# Recognition of cytochrome c552 by an antibody Fv

The target is cytochrome c552 from Roseibium sp. RKSG952. Every structure and binding outcome described here is computed, and none is measured in an assay.

Target sequence: MGTIALSQADAWQGKRIALQWCASCHLVSEDQQVASDATLPSFYEISINEEWTRETLSTFLADPHPVMPDMNLTIREIADITEYIDSLPSN

Starting Fv: VH: EVQLVESGGGLVKPGGSLRLSCAASGFTISSGNMNWVRQAPGKGLEWVGRISLKPQGYPTDYAAPVKGRFTISRDDSKNTLYLQMNSLKSEDTAVYYCTTDVWDIDTDRLKVYWGQGTLVTVSS VL: QSVLTQPPSVSGAPGQRVTISCTGSSSNIGGNYNIYWYQQLPGTAPKLIIYGNEPSSSGVPDRFSASKSGPSASLAITGLQAEDEADYYCQSKDYSLGDGSVFGTGTKVTVL

The predicted pose of the binder on its target:
């Protein structure tokens, strides 16, 4: 029996996590109920920026920042949020 | 194989300047936060500063003893990190290491790579 | 500038357990940061062995473990072996330095 991979990243779970933890500051989804801070990048702006790759997003989310709340995201949460951002209609 | 190779160290008089380089191979530094860490002979590790990711706008942070004298920059297209050191003091004498924090997608873990260091000696 | 306090040295016989403390403050270890642990063999660059109380890779022996409580972190080495003789450093982010970090003062582990 070889190594069993965990379930793949899930954009739906990523959206749920982002609405719960990120939406108070970022525009995460057009249907979100809370107001976002217009001076911060929306997830849509992030998704169209070619410099935000799965690699750079994952490195960023794994590295706590004093400007953002300490999220201490799990490996799964980082993958799910990154997948959600990648799934946004930016093309 | 991942490698970070520092260069540009040497002997310099107090008040002088040096520019260190760190060339990376085996991975692309664009995905990682880059740091300089120093170690005086026979002493412990001391964080010097870092430069973060391009999509963040390459923000930099410095330790108090070097702020205003040292400048970190990176050229992701050349896979190279730099440290410009001005107004050098004897207490800046150390081996200078280049390090990177990067998420490894294959293992889903944060990796930290280190170079082997370059010696800077500040002496009259 | 803040430093993380470690004992200067610890020692143990082969097969024994040693622990290394790393004490900081609310701006670093006391925050919600993952703690780095490095091993530095003589004449070499440091090597990350633990991040976030988890081994950095499958190559790190199971006898290395770490924990954190409040402003203190701890590295434990069980089944001490000769090759474990090295200097060990902790590292934490410190929000007083922006995204910057502080290192511990370092601990020399001696195998008797």
């Amino acid at each position: 029996m070889g190594t069993i991979a965990l379930s793949q990243a899930d954009a739906w779970q990523g959206k749920r996590i982002a609405l719960q933890w990120c939406a108070s500051c970022h525009l995460v989804s057009e249907d979100q109920q809370v107001a976002s801070d217009a001076t911060l990048p929306s997830f849509y702006e992030i998704s169209i920026n070619e410099e935000w790759t799965r690699e750079t997003l994952s490195t960023f989310l794994a590295d706590p920042h004093p400007v953002m709340p300490d999220m201490n995201l799990t490996i799964r949460e980082i993958a799910d949020i990154t997948e959600y951002i990648d799934s946004l209609p930016s093309n | 194989e991942v490698q970070l190779v520092e260069s540009g160290g040497g002997l310099v008089k107090p008040g002088g300047s040096l520019r260190l380089s760190c060339a990376a191979s085996g991975f692309t530094i664009s995905s990682g936060n880059m740091n300089w860490v120093r170690q005086a002979p026979g002493k412990g590790l001391e964080w010097v500063g870092r430069i973060s990711l391009k999509p963040q706008g390459y923000p930099t942070d410095y330790a108090a003893p070097v702020k205003g004298r040292f400048t970190i920059s990176r050229d992701d297209s050349k896979n190279t990190l730099y440290l410009q050191m001005n107004s050098l003091k004897s207490e800046d004498t150390a081996v200078y290491y280049c390090t990177t924090d990067v998420w490894d997608i294959d293992t889903d873990r944060l990796k930290v790579y280190w170079g082997q260091g370059t010696l800077v000696t500040v002496s009259s | 500038q803040s430093v993380l306090t470690q004992p200067p040295s610890v020692s143990g016989a082969p097969g024994q357990r040693v622990t290394i403390s790393c004490t900081g403050s609310s701006s670093n270890i006391g925050g919600n940061y993952n703690i780095y642990w490095y091993q530095q063999l003589p004449g070499t660059a440091p090597k990350l062995i633990i991040y976030g109380n988890e081994p950095s890779s499958s190559g790190v022996p199971d006898r290395f473990s770490a924990s954190k409580s409040g402003p203190s972190a701890s590295l434990a080495i069980t089944g001490l072996q000769a090759e474990d003789e090295a200097d060990y450093y902790c590292q934490s982010k410190d929000y007083s330095l922006g995204d910057g970090s502080v290192f511990g003062t370092g601990t020399k582990v001696t195998v008797l």

Residues are numbered sequentially along each chain, not by an antibody scheme. In the starting design, which is the first lead, heavy Trp103 lies against target Ser58, Thr59, Ala62, Ile75 and Ile78. CDR-H2 covers the surface from target Glu51 to Phe60, with heavy Lys54 pairing with Glu51. Heavy Arg50 and light Lys93 both form salt bridges to target Asp63, and the light chain rests on the loop that follows.

## Step 1

Versus the starting design, the heavy p.Leu53Ile + heavy p.Ile105Arg + light p.Lys93Glu variant is predicted to be about as good a binder, and the lead is unchanged.

The Fv docks differently, however. Heavy residue 105 leaves target Arg54 and Glu55 for Trp21 and a salt bridge with Glu77, while heavy residue 53 leaves Thr56, Thr59 and Phe60. Light Glu93 lies against target Trp12; reversing its charge plausibly disfavors the old site beside Asp63.

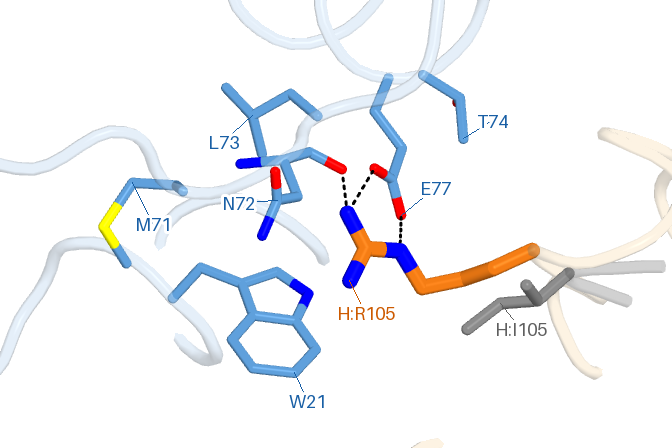
Heavy p.Ile105Arg near target Trp21, Asn72 and Glu77, with the old binder laid onto the new pose (old side chain gray, new orange, target blue). The close-ups each come from a single predicted structure, whose polar contacts are dashed; the text follows the consensus of the predictions, so the two can differ.

## Step 2

Judged against the current lead, heavy p.Leu53His + heavy p.Trp103His confers greatly diminished predicted binding.

No reliable pose emerges. Both residues had covered target Thr59, and the tryptophan also reached Ile75 and Ile78. Histidine offers less nonpolar surface, which may matter at either site.

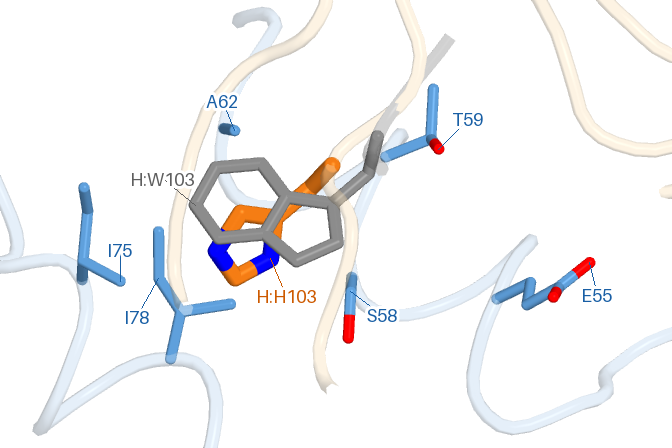
Heavy p.Trp103His with target Thr59, Ala62, Ile75 and Ile78.

## Step 3

Relative to the current lead, heavy p.Pro55Ala + light p.Gly98Arg is predicted to bind better, and both substitutions are carried forward.

Heavy Ala55 keeps proline's contacts with target Glu51 and Trp52, and light Arg98, like the glycine, only grazes Pro66. These contacts do not explain the gain. Elsewhere, heavy Pro59 meets target His65 and heavy Asp108 meets Ala79, suggesting a small resettling of the loops.

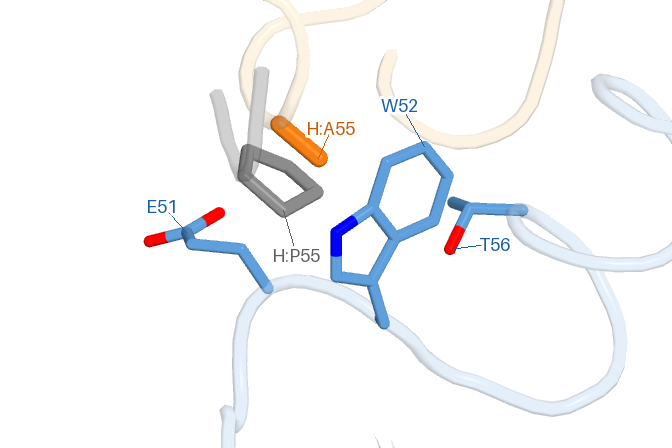
Heavy p.Pro55Ala beside target Glu51 and Trp52.

## Step 4

The heavy p.Trp103His + light p.Asn32Arg variant is expected to bind far less tightly than the current lead.

The complex cannot be placed with confidence. Light Asn32 had touched target Asn72, but suspicion falls on the histidine, shared with step 2: its smaller ring probably cannot span the patch from target Thr59 to Ile78.

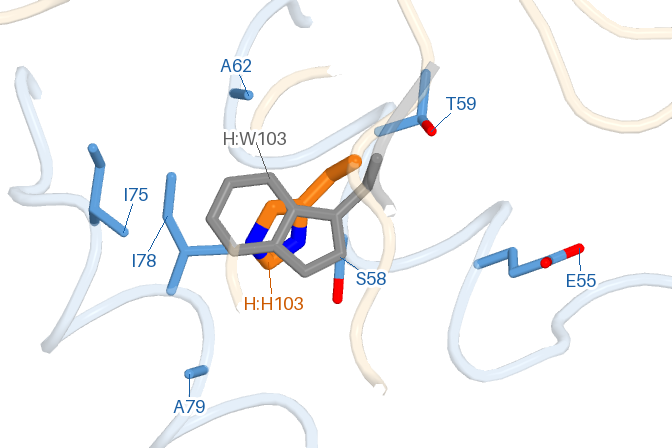
Heavy p.Trp103His near target Thr59, Ile75 and Ile78, with the variant laid onto the earlier design's pose.

## Step 5

The heavy p.Thr107Phe + heavy p.Leu110Gln variant performs worse than the current lead in the prediction.

Neither residue at heavy 107 makes a lasting contact. Heavy Leu110 had packed against target Ala62, whereas the polar glutamine only brushes it, and heavy Trp103 loses its packing on Thr59. Looser nonpolar packing is a plausible cause.

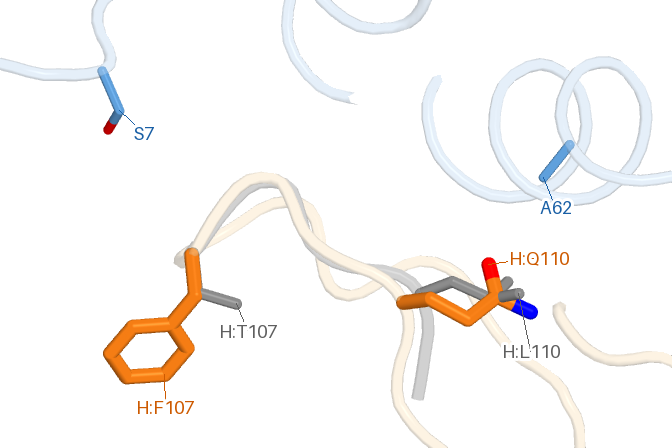
Heavy p.Thr107Phe + heavy p.Leu110Gln with target Ser7 and Ala62.

## Step 6

The computed outcome of heavy p.Ala55Lys + light p.Tyr51Ser is a large loss of binding.

No dependable arrangement is found. Light Tyr51, a framework residue, had hydrogen-bonded to the backbone of target Ala62 and leaned on Ile75; serine is probably too short for either role. Lysine may also crowd the place alanine held against target Glu51 and Trp52.

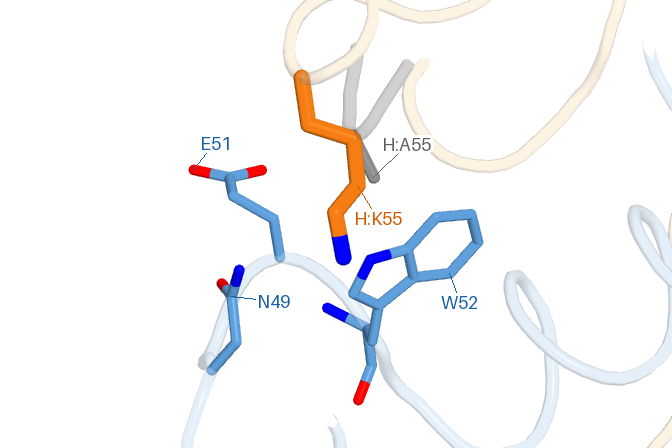
Heavy p.Ala55Lys near target Glu51 and Trp52, with the variant laid onto the earlier design's pose.

## Step 7

Versus the current lead, the heavy p.Ser52Arg + heavy p.Leu53Phe + light p.Lys93Arg variant is predicted to be the stronger binder, and it becomes the new lead.

Heavy Ser52 had scarcely reached target His65. Arginine packs against it, forms a salt bridge with Asp63, and hydrogen-bonds to the backbone of Asp63 and Pro64, as suits a long, charged donor. Heavy Phe53 keeps target Trp52 and Thr56 while trading Phe60 for Thr59, and light Arg93 preserves the bridge to Asp63. Light Asn32 and Asn34 also gain hydrogen bonds to target Asn72. Heavy Arg52 changes the contacts most, but its contribution is not isolated.

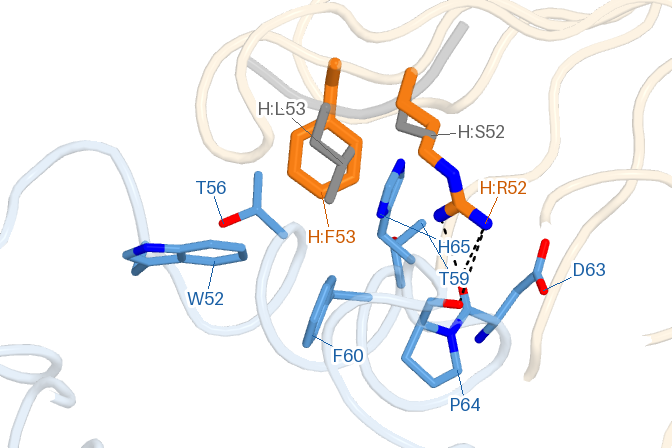
Heavy p.Ser52Arg + heavy p.Leu53Phe with target Trp52, Thr56, Thr59, Asp63, Pro64 and His65.

## Step 8

Judged against the current lead, heavy p.Ile105Tyr + light p.Asn32Glu + light p.Asp99Asn confers sharply diminished predicted binding.

The docking becomes uncertain. The original residues had met target Arg54 and Glu55, the Asn72 backbone, and Pro66, respectively. Tyrosine may be too bulky, or glutamate may be repelled by target Asp70; the effects cannot be separated.

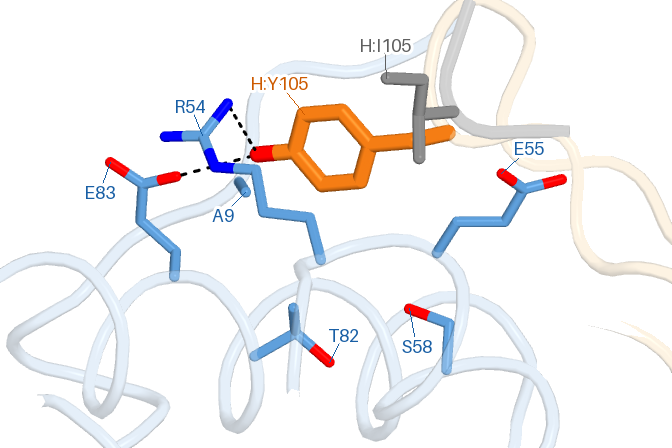
Heavy p.Ile105Tyr near target Arg54, Glu55 and Ser58.

## Step 9

Relative to the current lead, heavy p.Arg52Asn + light p.Asn32Arg is predicted to bind much worse.

Light Arg32 retains the backbone hydrogen bond with target Asn72 and packs against Met71, although light Asn34 loses its bond to Asn72. Heavy Asn52, short and neutral, gives up the salt bridge and both backbone bonds at target Asp63 and Pro64. That loss is the likelier cause, and a new bond from heavy Asn33 to Asp63 evidently does not compensate.

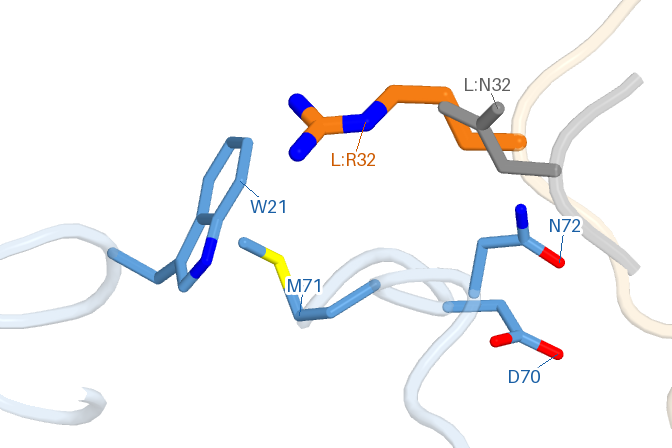
Light p.Asn32Arg beside target Asp70, Met71 and Asn72.

## Step 10

The heavy p.Asn33Tyr + heavy p.Phe53Val variant is expected to bind far less tightly than the current lead.

No convincing complex results. Heavy Asn33 had only skimmed target Thr59, and there may be no room there for a ring. Valine probably covers less of target Trp52, Thr56 and Thr59 than phenylalanine does.

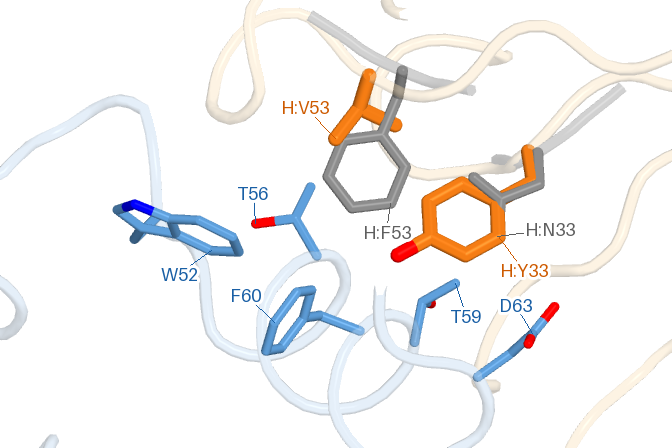
Heavy p.Asn33Tyr + heavy p.Phe53Val with target Trp52, Thr56, Thr59 and Asp63.

## Step 11

As modelled, the heavy p.Asp108Gly + light p.Tyr33Gly variant performs worse than the current lead.

Removing these side chains forfeits heavy Asp108's packing on target Ala79 and light Tyr33's on Asp70. Hydrogen bonds to target Pro64 and Asn72 also disappear, perhaps because glycine loosens the loops.

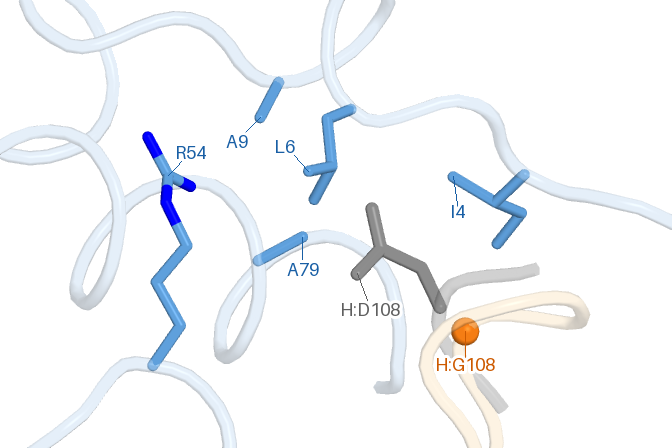
Heavy p.Asp108Gly near target Ile4, Arg54 and Ala79.

## Step 12

The computed outcome of heavy p.Arg109Tyr + light p.Glu54Asp is a gain in binding, and both substitutions join the lead.

Both positions face target Ile75. Heavy Tyr109 touches it less than arginine did, while the shorter light Asp54 keeps its packing and adds a hydrogen bond to the backbone. Heavy Trp103 now reaches target Ala79, and heavy Asp108 bonds to Ser7. Better seating of this edge may explain the gain.

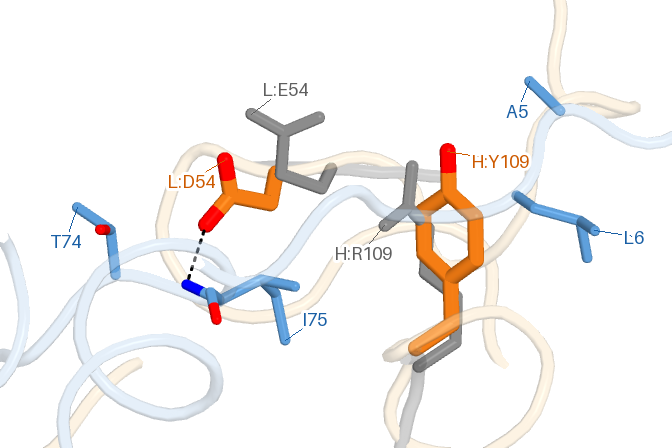
Heavy p.Arg109Tyr + light p.Glu54Asp around target Thr74 and Ile75.

## Step 13

Versus the current lead, the heavy p.Phe53His + light p.Tyr51Val variant is predicted to be much the weaker binder.

Heavy His53 retains target Trp52, Thr56 and Thr59 and adds a hydrogen bond to the Thr56 backbone. Light Val51, lacking tyrosine's reach and hydroxyl, loses Ala62 and nearly leaves Ile75. The contacts implicate the valine, though histidine's polarity may also carry a cost.

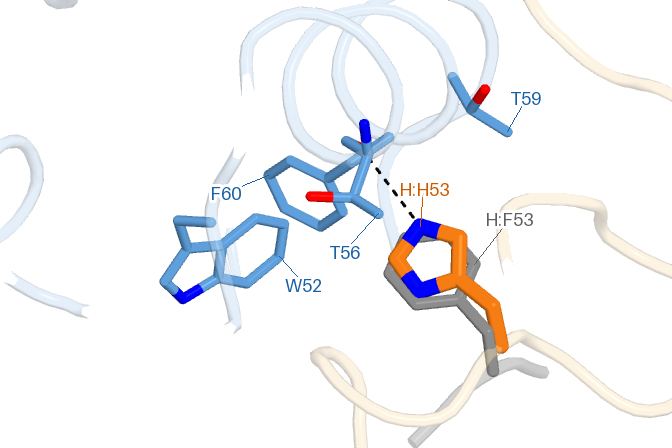
Heavy p.Phe53His with target Trp52, Thr56, Thr59 and Phe60.

## Step 14

Judged against the current lead, heavy p.Thr107Val + light p.Arg93Lys confers diminished predicted binding.

Heavy residue 107 stays marginal, near target Ser7. In this lead, light Arg93 bridges both target Asp63 and Asp70 and bonds to the Pro64 backbone, whereas lysine keeps only Asp63. The broad guanidinium group seems better able to serve several partners.

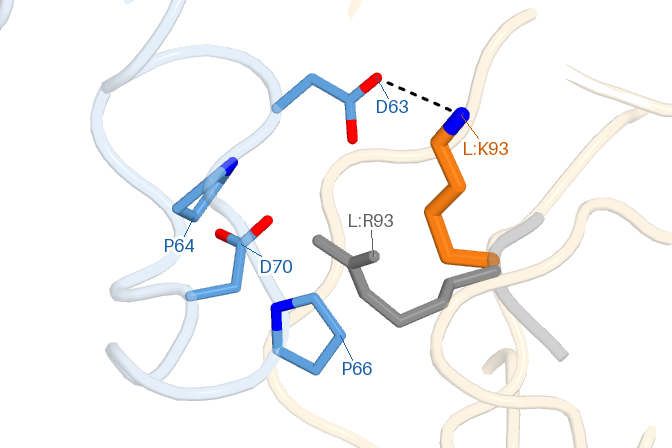
Light p.Arg93Lys among target Asp63, Pro64, Pro66 and Asp70.

## Step 15

Relative to the current lead, light p.Asp54Tyr + light p.Ser58Asn is predicted to bind worse.

Light Tyr54 packs against target Thr74 and Ile75 but sacrifices the backbone hydrogen bond, and light residue 58 loses a faint contact with Ala5. Heavy Trp103 also withdraws from target Ala79. The ring apparently does not repay the lost bond.

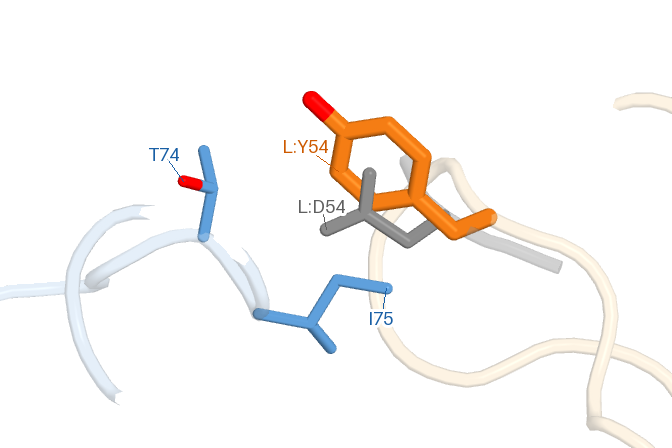
Light p.Asp54Tyr beside target Thr74 and Ile75.

## Step 16

The heavy p.Ala55Phe + light p.Tyr51Met + light p.Arg98Met variant is expected to bind far less tightly than the current lead.

No trustworthy pose is obtained. Methionine cannot reproduce light Tyr51's hydrogen bond to target Ala62, phenylalanine may crowd target Glu51 and Trp52, and light residue 98 loses its charge beside Pro66. Any of these could contribute.

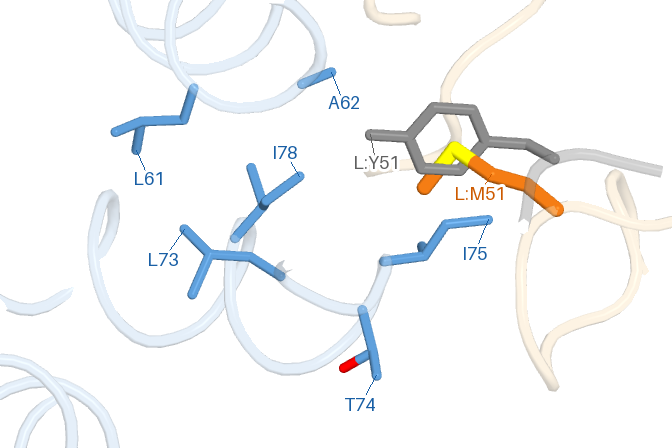
Light p.Tyr51Met near target Ala62, Ile75 and Ile78.

## The resulting design

The best design is the lead from step 12, predicted to bind far better than the start and with a confidently modelled interface. It carries heavy p.Ser52Arg + p.Leu53Phe + p.Pro55Ala + p.Arg109Tyr and light p.Glu54Asp + p.Lys93Arg + p.Gly98Arg.

Final Fv: VH: EVQLVESGGGLVKPGGSLRLSCAASGFTISSGNMNWVRQAPGKGLEWVGRIRFKAQGYPTDYAAPVKGRFTISRDDSKNTLYLQMNSLKSEDTAVYYCTTDVWDIDTDYLKVYWGQGTLVTVSS VL: QSVLTQPPSVSGAPGQRVTISCTGSSSNIGGNYNIYWYQQLPGTAPKLIIYGNDPSSSGVPDRFSASKSGPSASLAITGLQAEDEADYYCQSRDYSLRDGSVFGTGTKVTVL

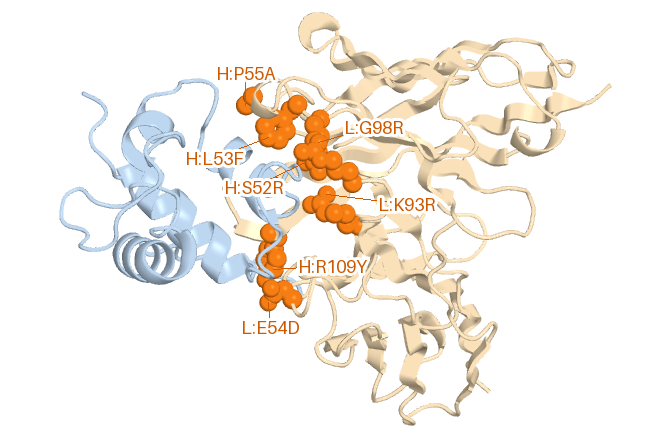
The final complex, with the target pale blue, the binder pale orange and side chains that differ from the start as orange spheres.

## What the target asks of a binder

The predictions favor arginines at heavy 52 and light 93, whose charge and hydrogen-bond donors suit the target loop bearing Asp63, Pro64 and Asp70. Against the helices they favor broad rings: heavy Trp103 across target Thr59, Ile75 and Ile78, and heavy Phe53 on Trp52 and Thr56. Light Tyr51 and Asp54 combine packing with hydrogen bonds to the target backbone at Ala62 and Ile75. A small residue suits heavy 55, and leucine suits heavy 110.

They disfavor histidine at heavy 103, replacement of light Tyr51, shorter side chains in place of the two arginines, bulk at heavy 55, and glycine at heavy 108 and light 33. Because every variant combines substitutions, these preferences remain inferences, firmest at heavy 103 and light 51, where losses recur with different partners.